# Editing a minibinder against a Rhizopus zinc-binding domain protein

The starting design was a helical minibinder of 66 residues, set against a reverse transcriptase zinc-binding domain-containing protein from Rhizopus. All structures and binding outcomes here are predictions, with no experiment behind them.

Target sequence: MFSFNPNSQITNISPNNWKAFINSPMHHIPRNVWYRLLHKKLSTRANLHRIIPAKVDDDYCQLCKLPETEQHMLFTCIQKQDLWNAAFKKYLSNPKDPNCSSIFEDLSTLRLSKYYILHYHDKFTIYGFFATVIRFIWKAHWQQFFEQTPVVDEIVLNQIQKELLKLSAYNSLC

Starting binder: DDDDIEELFRILEKIIAKMSDNKDPKKRFMEFLEELWRQYEREDGVDKDDIAWALIGLVEYWEMRK

In silico complex, binder last:
Amino acid sequence: MFSFNPNSQITNISPNNWKAFINSPMHHIPRNVWYRLLHKKLSTRANLHRIIPAKVDDDYCQLCKLPETEQHMLFTCIQKQDLWNAAFKKYLSNPKDPNCSSIFEDLSTLRLSKYYILHYHDKFTIYGFFATVIRFIWKAHWQQFFEQTPVVDEIVLNQIQKELLKLSAYNSLC
Amino acid sequence: DDDDIEELFRILEKIIAKMSDNKDPKKRFMEFLEELWRQYEREDGVDKDDIAWALIGLVEYWEMRK
């Protein structure tokens, strides 16, 4: 909001990579989530504990019992690792076994050139892929938080598949 | 900026108007939203941009629930 200035403290992102992020087609929700990741402004449990302690009484991921940093929230939580692993196996040619800490670093610096989409799935971009996985991880995270229902990997992967098909159809028309 | 904040609060008012019946998940969401809003409106409040970012995240989740 008042701190939407992209030039604050983001020193590891090249101008070309910024342009690629801004210009790549993706849904507005994951674009905004990814933008917050770039600015270190995700509403992690650690941040929520600081700003609304009456509703959030500690910093720890309730599943892993580790501090819920941005890296943990979207990537290294065991629940999120399972989702990233399944998405990579289905849609990327390399790497097949991702390191979720490396995914966090690569998405935080927009260094995505090492990721290759399987030839059969080449109608969406790598930015579109990562945005779509982020979108449904974000949804699953808050659904579990508010509805207290377990995340079912197959449901999330089906949501990702449906959205990637929509994104592929949109890119074919543009 | 101020246009983004005004848009956020317009969206939040729409969500609140639709939540008149408090079910368990909607009640938890509403209470969370209300506490963030209360902290945002404090005269001695700090971290207002972090609170605004958290409110945006709740709106995104609520939109995706459909």
């Amino acid at each position: 909001m008042f701190s939407f200035n992209p030039n604050s403290q983001i020193t590891n992102i090249s101008p070309n990579n910024w342009k690629a992020f801004i210009n790549s087609p993706m849904h507005h929700i994951p674009r905004n989530v990814w933008y917050r990741l770039l600015h270190k402004k995700l509403s992690t449990r650690a941040n929520l504990h600081r700003i609304i302690p009456a509703k959030v009484d500690d910093d720890y991921c309730q599943l892993c019992k580790l501090p819920e940093t941005e890296q943990h929230m979207l990537f290294t939580c065991i629940q999120k690792q399972d989702l990233w692993n399944a998405a990579f196996k289905k849609y990327l040619s390399n790497p097949k076994d991702p390191n979720c800490s490396s995914i966090f670093e690569d998405l935080s610096t927009l260094r995505l050139s090492k990721y290759y989409i399987l030839h059969y799935h080449d109608k969406f971009t790598i930015y579109g892929f990562f945005a779509t996985v982020i979108r449904f991880i974000w949804k699953a995270h808050w659904q579990q938080f508010f509805e207290q229902t377990p995340v079912v990997d197959e449901i999330v992967l089906n949501q990702i598949q449906k959205e990637l098909l929509k994104l592929s159809a949109y890119n074919s028309l543009c | 900026d101020d246009d983004d904040i005004e848009e956020l609060f317009r969206i939040l008012e729409k969500i609140i108007a639709k939540m008149s019946d408090n079910k368990d998940p909607k009640k938890r969401f509403m209470e969370f939203l209300e506490e963030l809003w209360r902290q945002y409106e404090r005269e001695d409040g700090v971290d207002k941009d972090d609170i605004a970012w958290a409110l945006i995240g709740l709106v995104e989740y609520w939109e995706m629930r459909k």

The binder faced the target with its second and third helices. Helix 2 lay across target Leu48, Ile51, Ile52, Phe145 and Phe146. Helix 3 ran from target Lys41 and Arg36 toward Ile29, Trp138 and Trp142. Each candidate was made from the best design so far, the parent sequence, and compared with it.

## 1. I56L/Y61I

With I56L/Y61I in place, the binder was predicted to fall far short of the parent sequence. On helix 3, binder Leu56 gained contact with target Phe2 and Phe4. Binder Ile61 kept target Trp142 and Phe146 and added Trp138, but lost the tyrosine's contact with Gln143 and hydrogen bond to Glu147. Losing that long, hydroxyl-tipped ring plausibly hurt, though neither edit was tested alone.

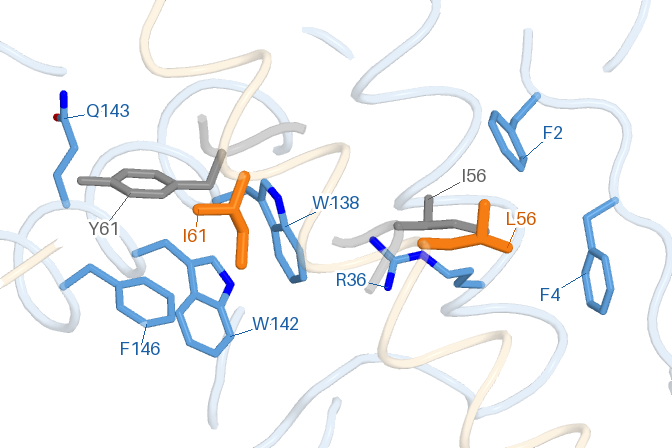
I56L/Y61I near target Phe2, Phe4, Trp142 and Phe146, with old side chains gray, new ones orange and target residues blue. These views use one predicted model apiece and draw its polar contacts as dashes; the text goes by what most predictions agree on, which may be fewer bonds.

## 2. D4S

Upon D4S, the modelled complex formed about as readily. Binder Asp4, on helix 1, had only grazed target Phe4, and serine made no lasting contact, so little was apparently at stake.

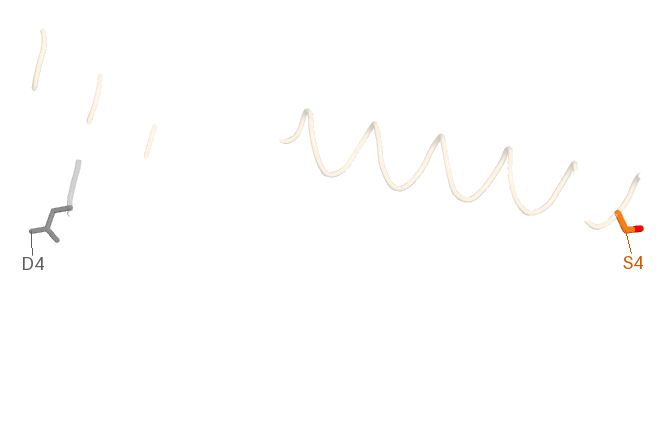
D4S, with the old binder laid onto the new pose and no target residue close enough to draw.

## 3. L8A/A54G

In the L8A/A54G variant, predicted recognition of the target was far poorer. Binder position 8 stayed clear of the target, while position 54 lost only faint contacts with target Leu48 and Ile51. The damage may have been internal: alanine can leave a cavity where leucine sat, and glycine loosens helices. Either edit could have been responsible.

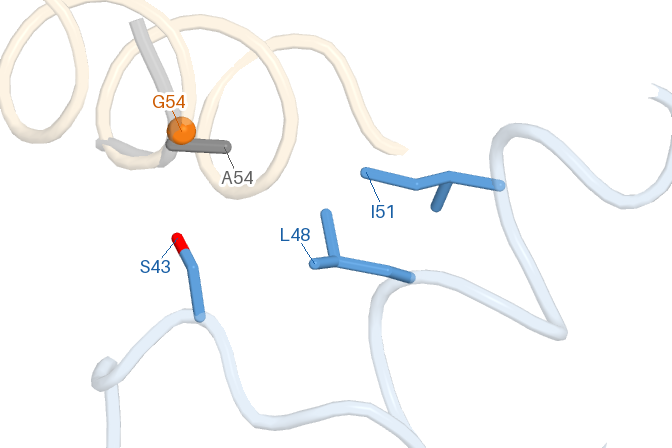
A54G beside target Ser43, Leu48 and Ile51.

## 4. F29A/G57T

F29A/G57T was predicted to leave the binder better able to bind the target. On helix 2, binder Ala29 gave up most of the phenylalanine's contact with target Phe146. On helix 3, binder Thr57 hydrogen-bonded to target Arg36 and rested against Trp142, where glycine had offered almost nothing. Threonine's hydroxyl and methyl seem suited to this mixed surface, but the edits' contributions were not separated. Both were carried forward.

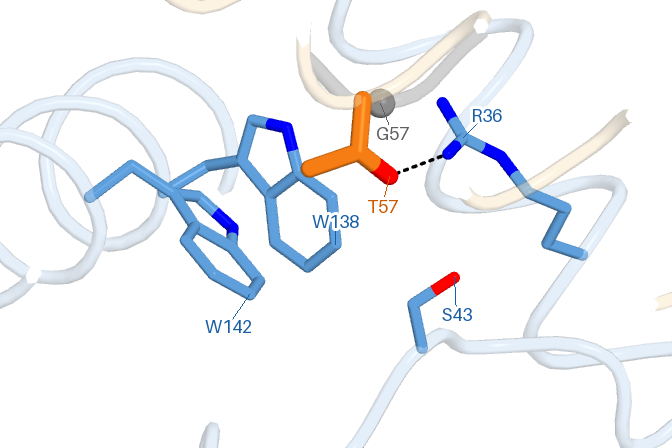
G57T among target Arg36, Ser43, Trp138 and Trp142.

## 5. R28L

With R28L, the binder roughly matched the parent sequence in the prediction. Binder Arg28 had hydrogen-bonded to target Gln148 and the backbone of Phe146. Leucine kept only nonpolar contact with Phe146, suggesting that those bonds added little net benefit. Arginine stayed.

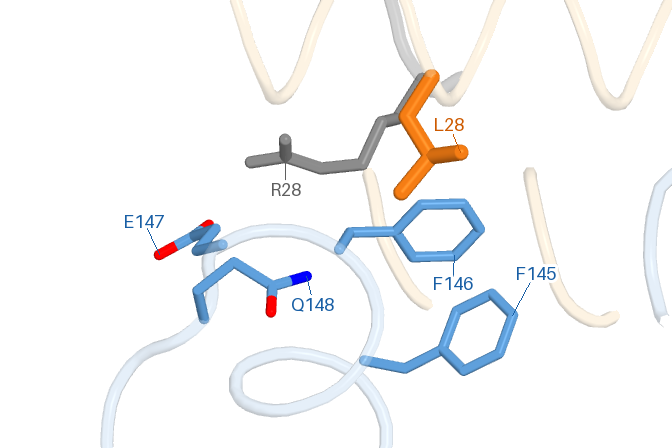
R28L beside target Phe145, Phe146, Glu147 and Gln148.

## 6. E60M

After E60M, the computed complex formed about as readily. Binder Glu60 had formed a salt bridge with target Arg36 and a hydrogen bond with Trp138. Methionine instead lay against target Ile29, Asn32 and Trp138, perhaps repaying the lost polar bonds with buried surface. The edit was not kept.

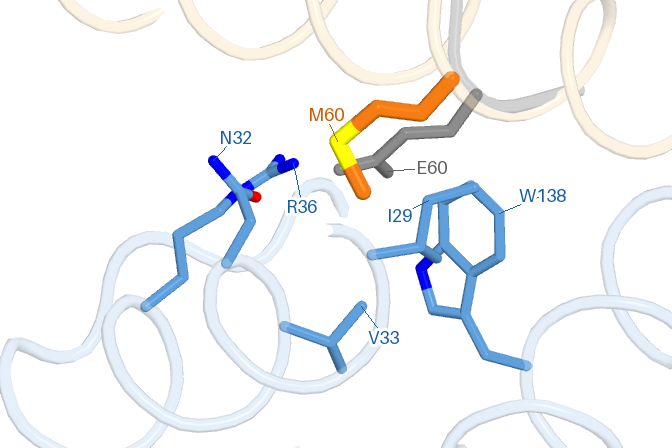
E60M among target Ile29, Asn32, Arg36 and Trp138.

## 7. L36M

Recognition was predicted to be poorer in the L36M variant. Both side chains at this helix 2 position touched target Ile52. Binder Gln39 lost contact with target Ile51, but that also happened in the neutral candidates 5 and 6, so the contacts did not explain the drop.

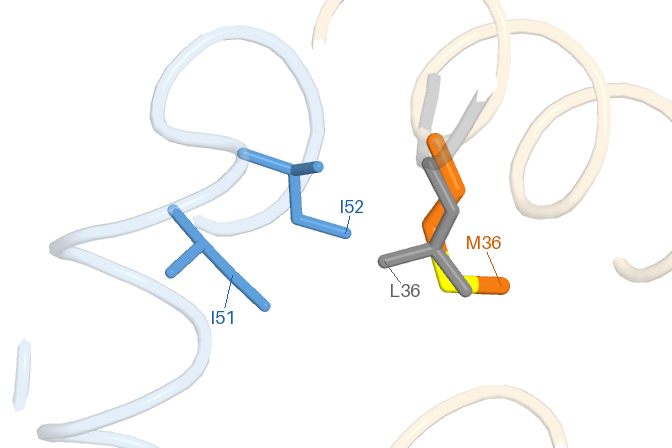
L36M facing target Ile51 and Ile52.

## 8. P25L

P25L was expected to make the binder better at engaging the target. Binder Pro25, early in helix 2, had touched only target Glu147, whereas leucine also reached Phe146. Covering more of that aromatic ring probably helped, and the edit joined the parent sequence.

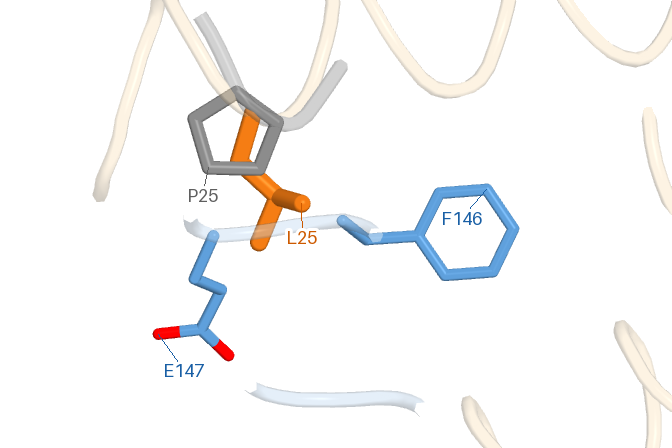
P25L next to target Phe146 and Glu147.

## 9. D49E

Carrying D49E, the binder was predicted to perform much like the parent sequence. Binder Asp49, on helix 3, had made no stable contact, while the longer glutamate formed a salt bridge with target Lys41. Exposed ion pairs often barely repay the water they displace, which may explain the tie. Aspartate remained.

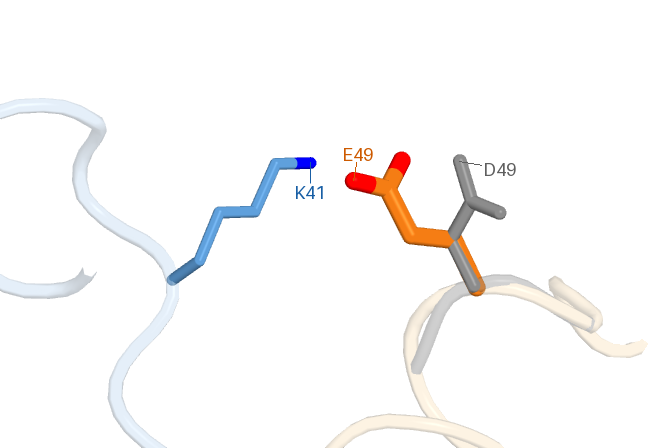
D49E near target Lys41.

## 10. E31R

Upon E31R, predicted complex formation was essentially unchanged. Binder Glu31, on helix 2, had paired with target Lys55, which arginine scarcely reached. Since even charge reversal was tolerated, this salt bridge looked dispensable. The edit was not adopted.

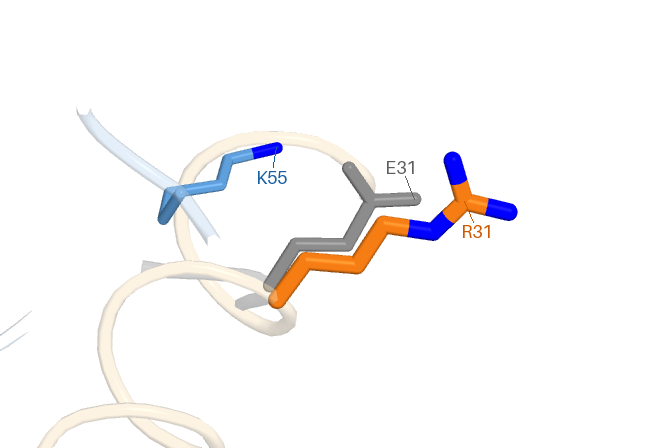
E31R near target Lys55.

## 11. D24I

In the D24I variant, modelled recognition improved. Binder Asp24 had made no persistent contact, but isoleucine settled against target Glu147. Nearby, binder Asn22 gained a hydrogen bond to Glu147, and binder Arg28 engaged target Phe146 and the backbone of Phe145. Replacing a negative charge near Glu147 with a nonpolar group may have let this end of helix 2 close in. The edit was carried forward.

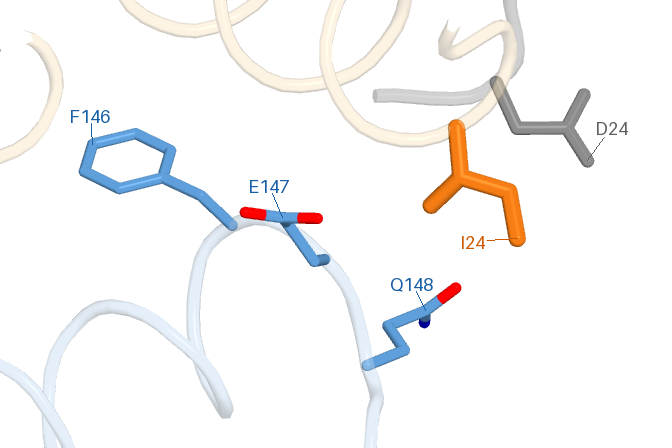
D24I beside target Phe146, Glu147 and Gln148.

## 12. N22S

N22S was predicted to leave the binder less able to bind. In the loop before helix 2, binder Asn22 lost its hydrogen bond to target Glu147, serine presumably being too short. New contacts elsewhere, including binder Thr57 against target Trp138, did not compensate.

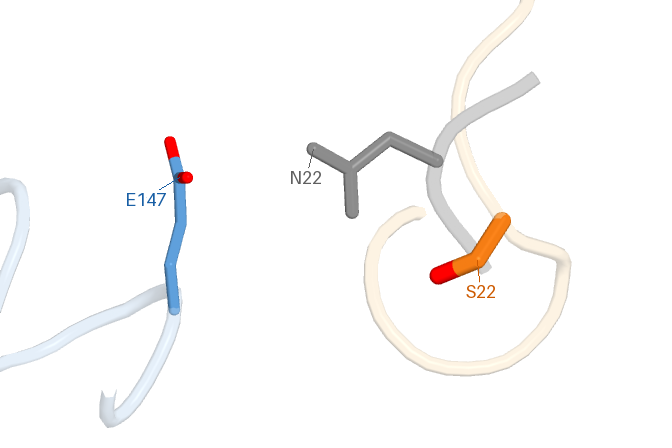
N22S near target Glu147.

## 13. Q39L

With Q39L in place, the binder was computed to be about level with the parent sequence. Binder Leu39 met target Ile51 more firmly than glutamine had, but binder Val46 lost contact with the same residue. One nonpolar contact apparently replaced another, and glutamine was retained.

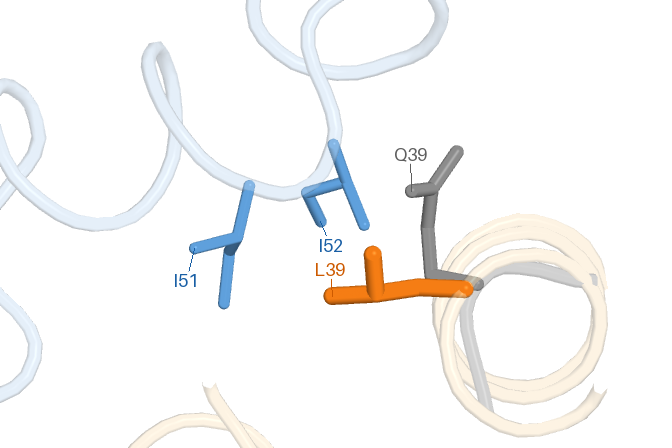
Q39L beside target Ile51 and Ile52.

## 14. E63I

Following E63I, the modelled complex formed less readily. Late in helix 3, binder Ile63 preserved the contact with target Ile29 but could not reproduce glutamate's hydrogen bond to His28. This edge of the site seemed to need a polar partner.

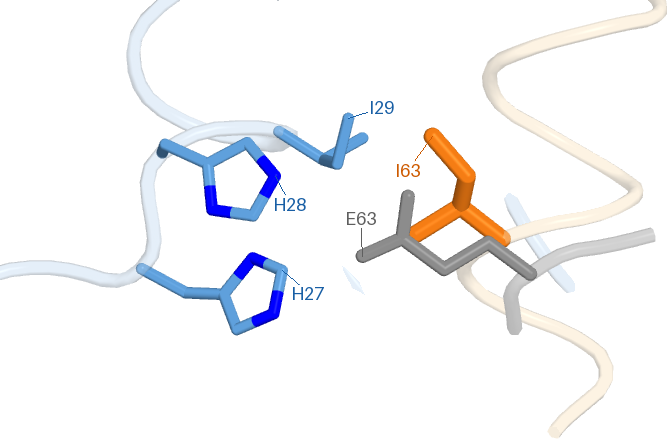
E63I near target His27, His28 and Ile29.

## 15. Q39L/W53N

Predicted recognition was poorer in the Q39L/W53N variant. Binder Leu39 again met target Ile51. Binder Trp53 had lain against target Arg36 and Lys41; asparagine kept the Arg36 contact and hydrogen-bonded to the Lys41 backbone. Binder Asn22 and Ile24 also let go of target Glu147. Since Q39L alone was neutral, W53N was the likelier cause, perhaps because a broad aromatic ring suits long cationic side chains.

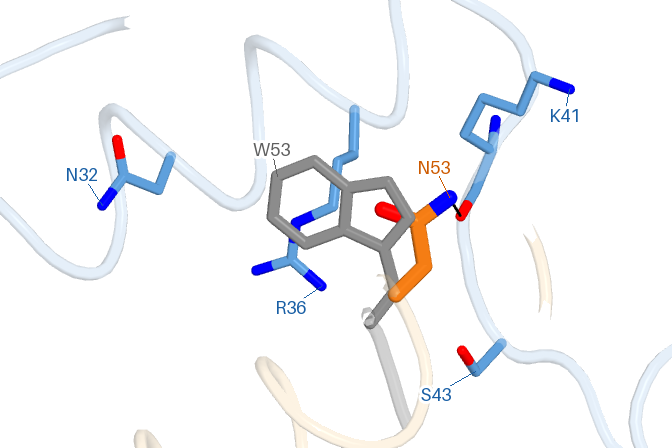
W53N among target Asn32, Arg36, Lys41 and Ser43.

## 16. D49E

D49E, now in the parent sequence containing Ile24, was expected to leave binding about the same. Unlike aspartate, binder Glu49 bridged to target Lys41 and touched Phe4. Once again the extra contacts brought no evident advantage, and the edit was set aside.

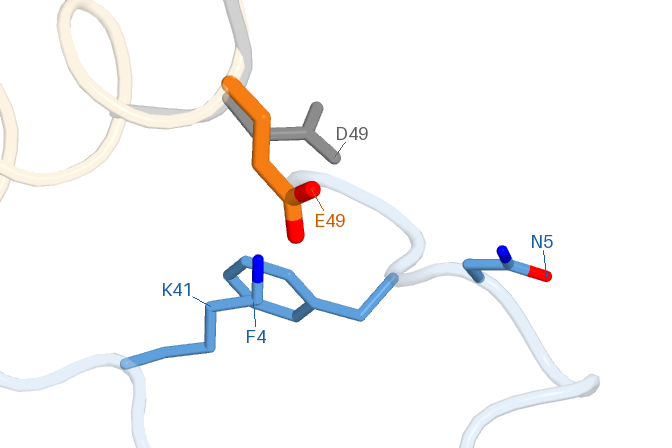
D49E near target Phe4, Asn5 and Lys41.

## 17. L36F

With L36F, the binder was predicted to underperform the parent sequence. Binder Phe36 reached beyond target Ile52 to Leu48 and Ile51, yet binder Asn22 and Ile24 lost target Glu147, and binder Arg28 lost Phe146. The ring may have shifted helix 2. Together with L36M, this suggested that leucine's shape mattered more than added reach.

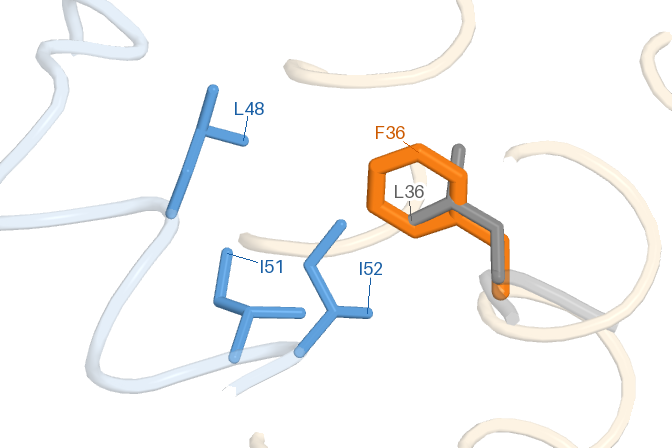
L36F facing target Leu48, Ile51 and Ile52.

## 18. E31L

Upon E31L, the complex was computed to form less readily. Binder Leu31 lost the salt bridge to target Lys55, and the contacts of binder Asn22 and Ile24 with target Glu147 lapsed. Arginine had lost that bridge harmlessly in an earlier parent sequence, so the problem may instead have been a greasy side chain in a polar setting.

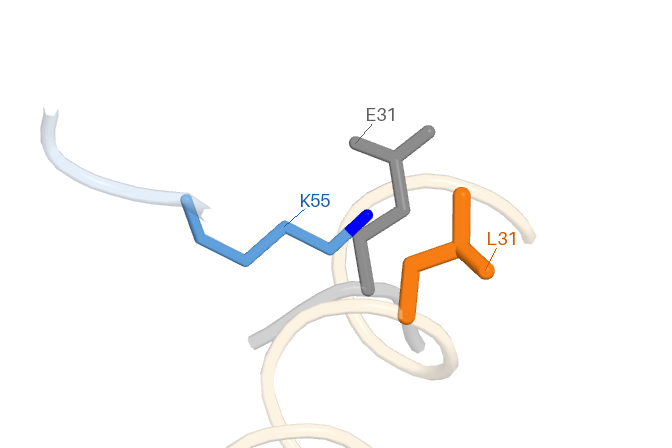
E31L near target Lys55.

## 19. E60K

In the E60K variant, predicted recognition declined. Binder Lys60 touched target Asn32 and Trp138, but lost glutamate's hydrogen bond to Asn32 and contact with Ile29. Binder Glu63 also lost target His28 and Ile29. As uncharged methionine had been tolerated, a positive charge near target Arg36 was the likely trouble.

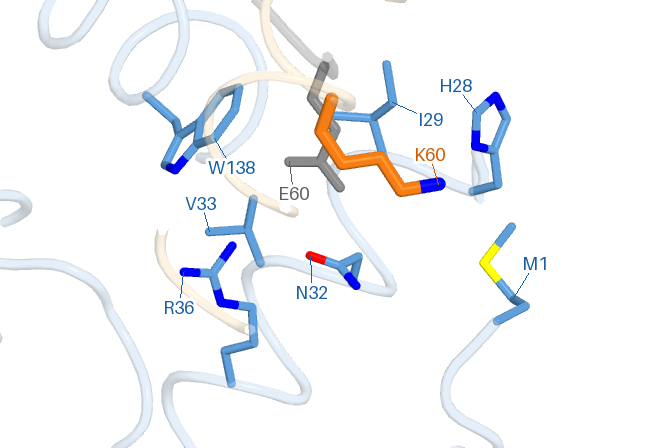
E60K among target Ile29, Asn32, Arg36 and Trp138.

## The resulting design

The best design was candidate 11, carrying D24I/P25L/F29A/G57T. It was predicted to bind far better than the starting design, with a confidently modelled interface.

Final binder: DDDDIEELFRILEKIIAKMSDNKILKKRAMEFLEELWRQYEREDGVDKDDIAWALITLVEYWEMRK

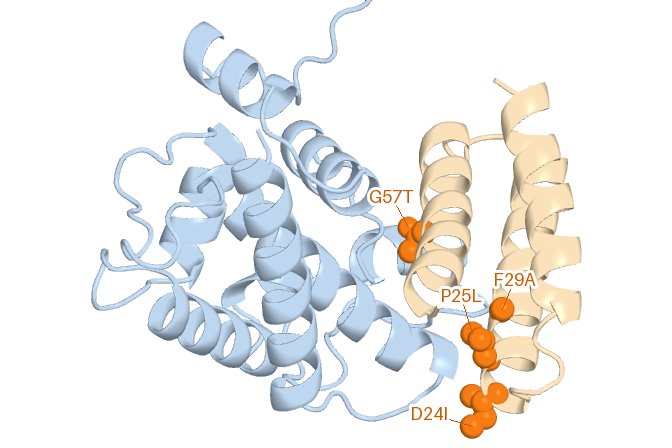
The whole final complex, with the target pale blue, the binder pale orange and side chains that differ from the start shown as orange spheres.

## What this target wants from a binder

The predictions favored close coverage of target Phe146 and Glu147, using nonpolar side chains at binder positions 24 and 25 and a hydrogen-bonding asparagine at 22. Further along helix 2, leucine was preferred at binder position 36, against target Ile52. Binder Phe32 also covered that hydrophobic surface, though it was never varied.

On helix 3, they favored binder Trp53 against target Arg36 and Lys41, glutamate or methionine at 60, and Glu63 bonded to target His28. Binder Thr57, between target Arg36 and Trp142, and binder Tyr61, reaching from target Trp142 to Glu147, also looked valuable, although that evidence came only from paired edits. The same caveat applied to keeping binder Leu8, Ala54 and Ile56, and to trimming position 29 to alanine.

The models argued against lysine at binder position 60, leucine at 31, isoleucine at 63, serine at 22, and methionine or phenylalanine at 36. Adding a salt bridge to target Lys41 or another contact with Ile51 brought no predicted gain.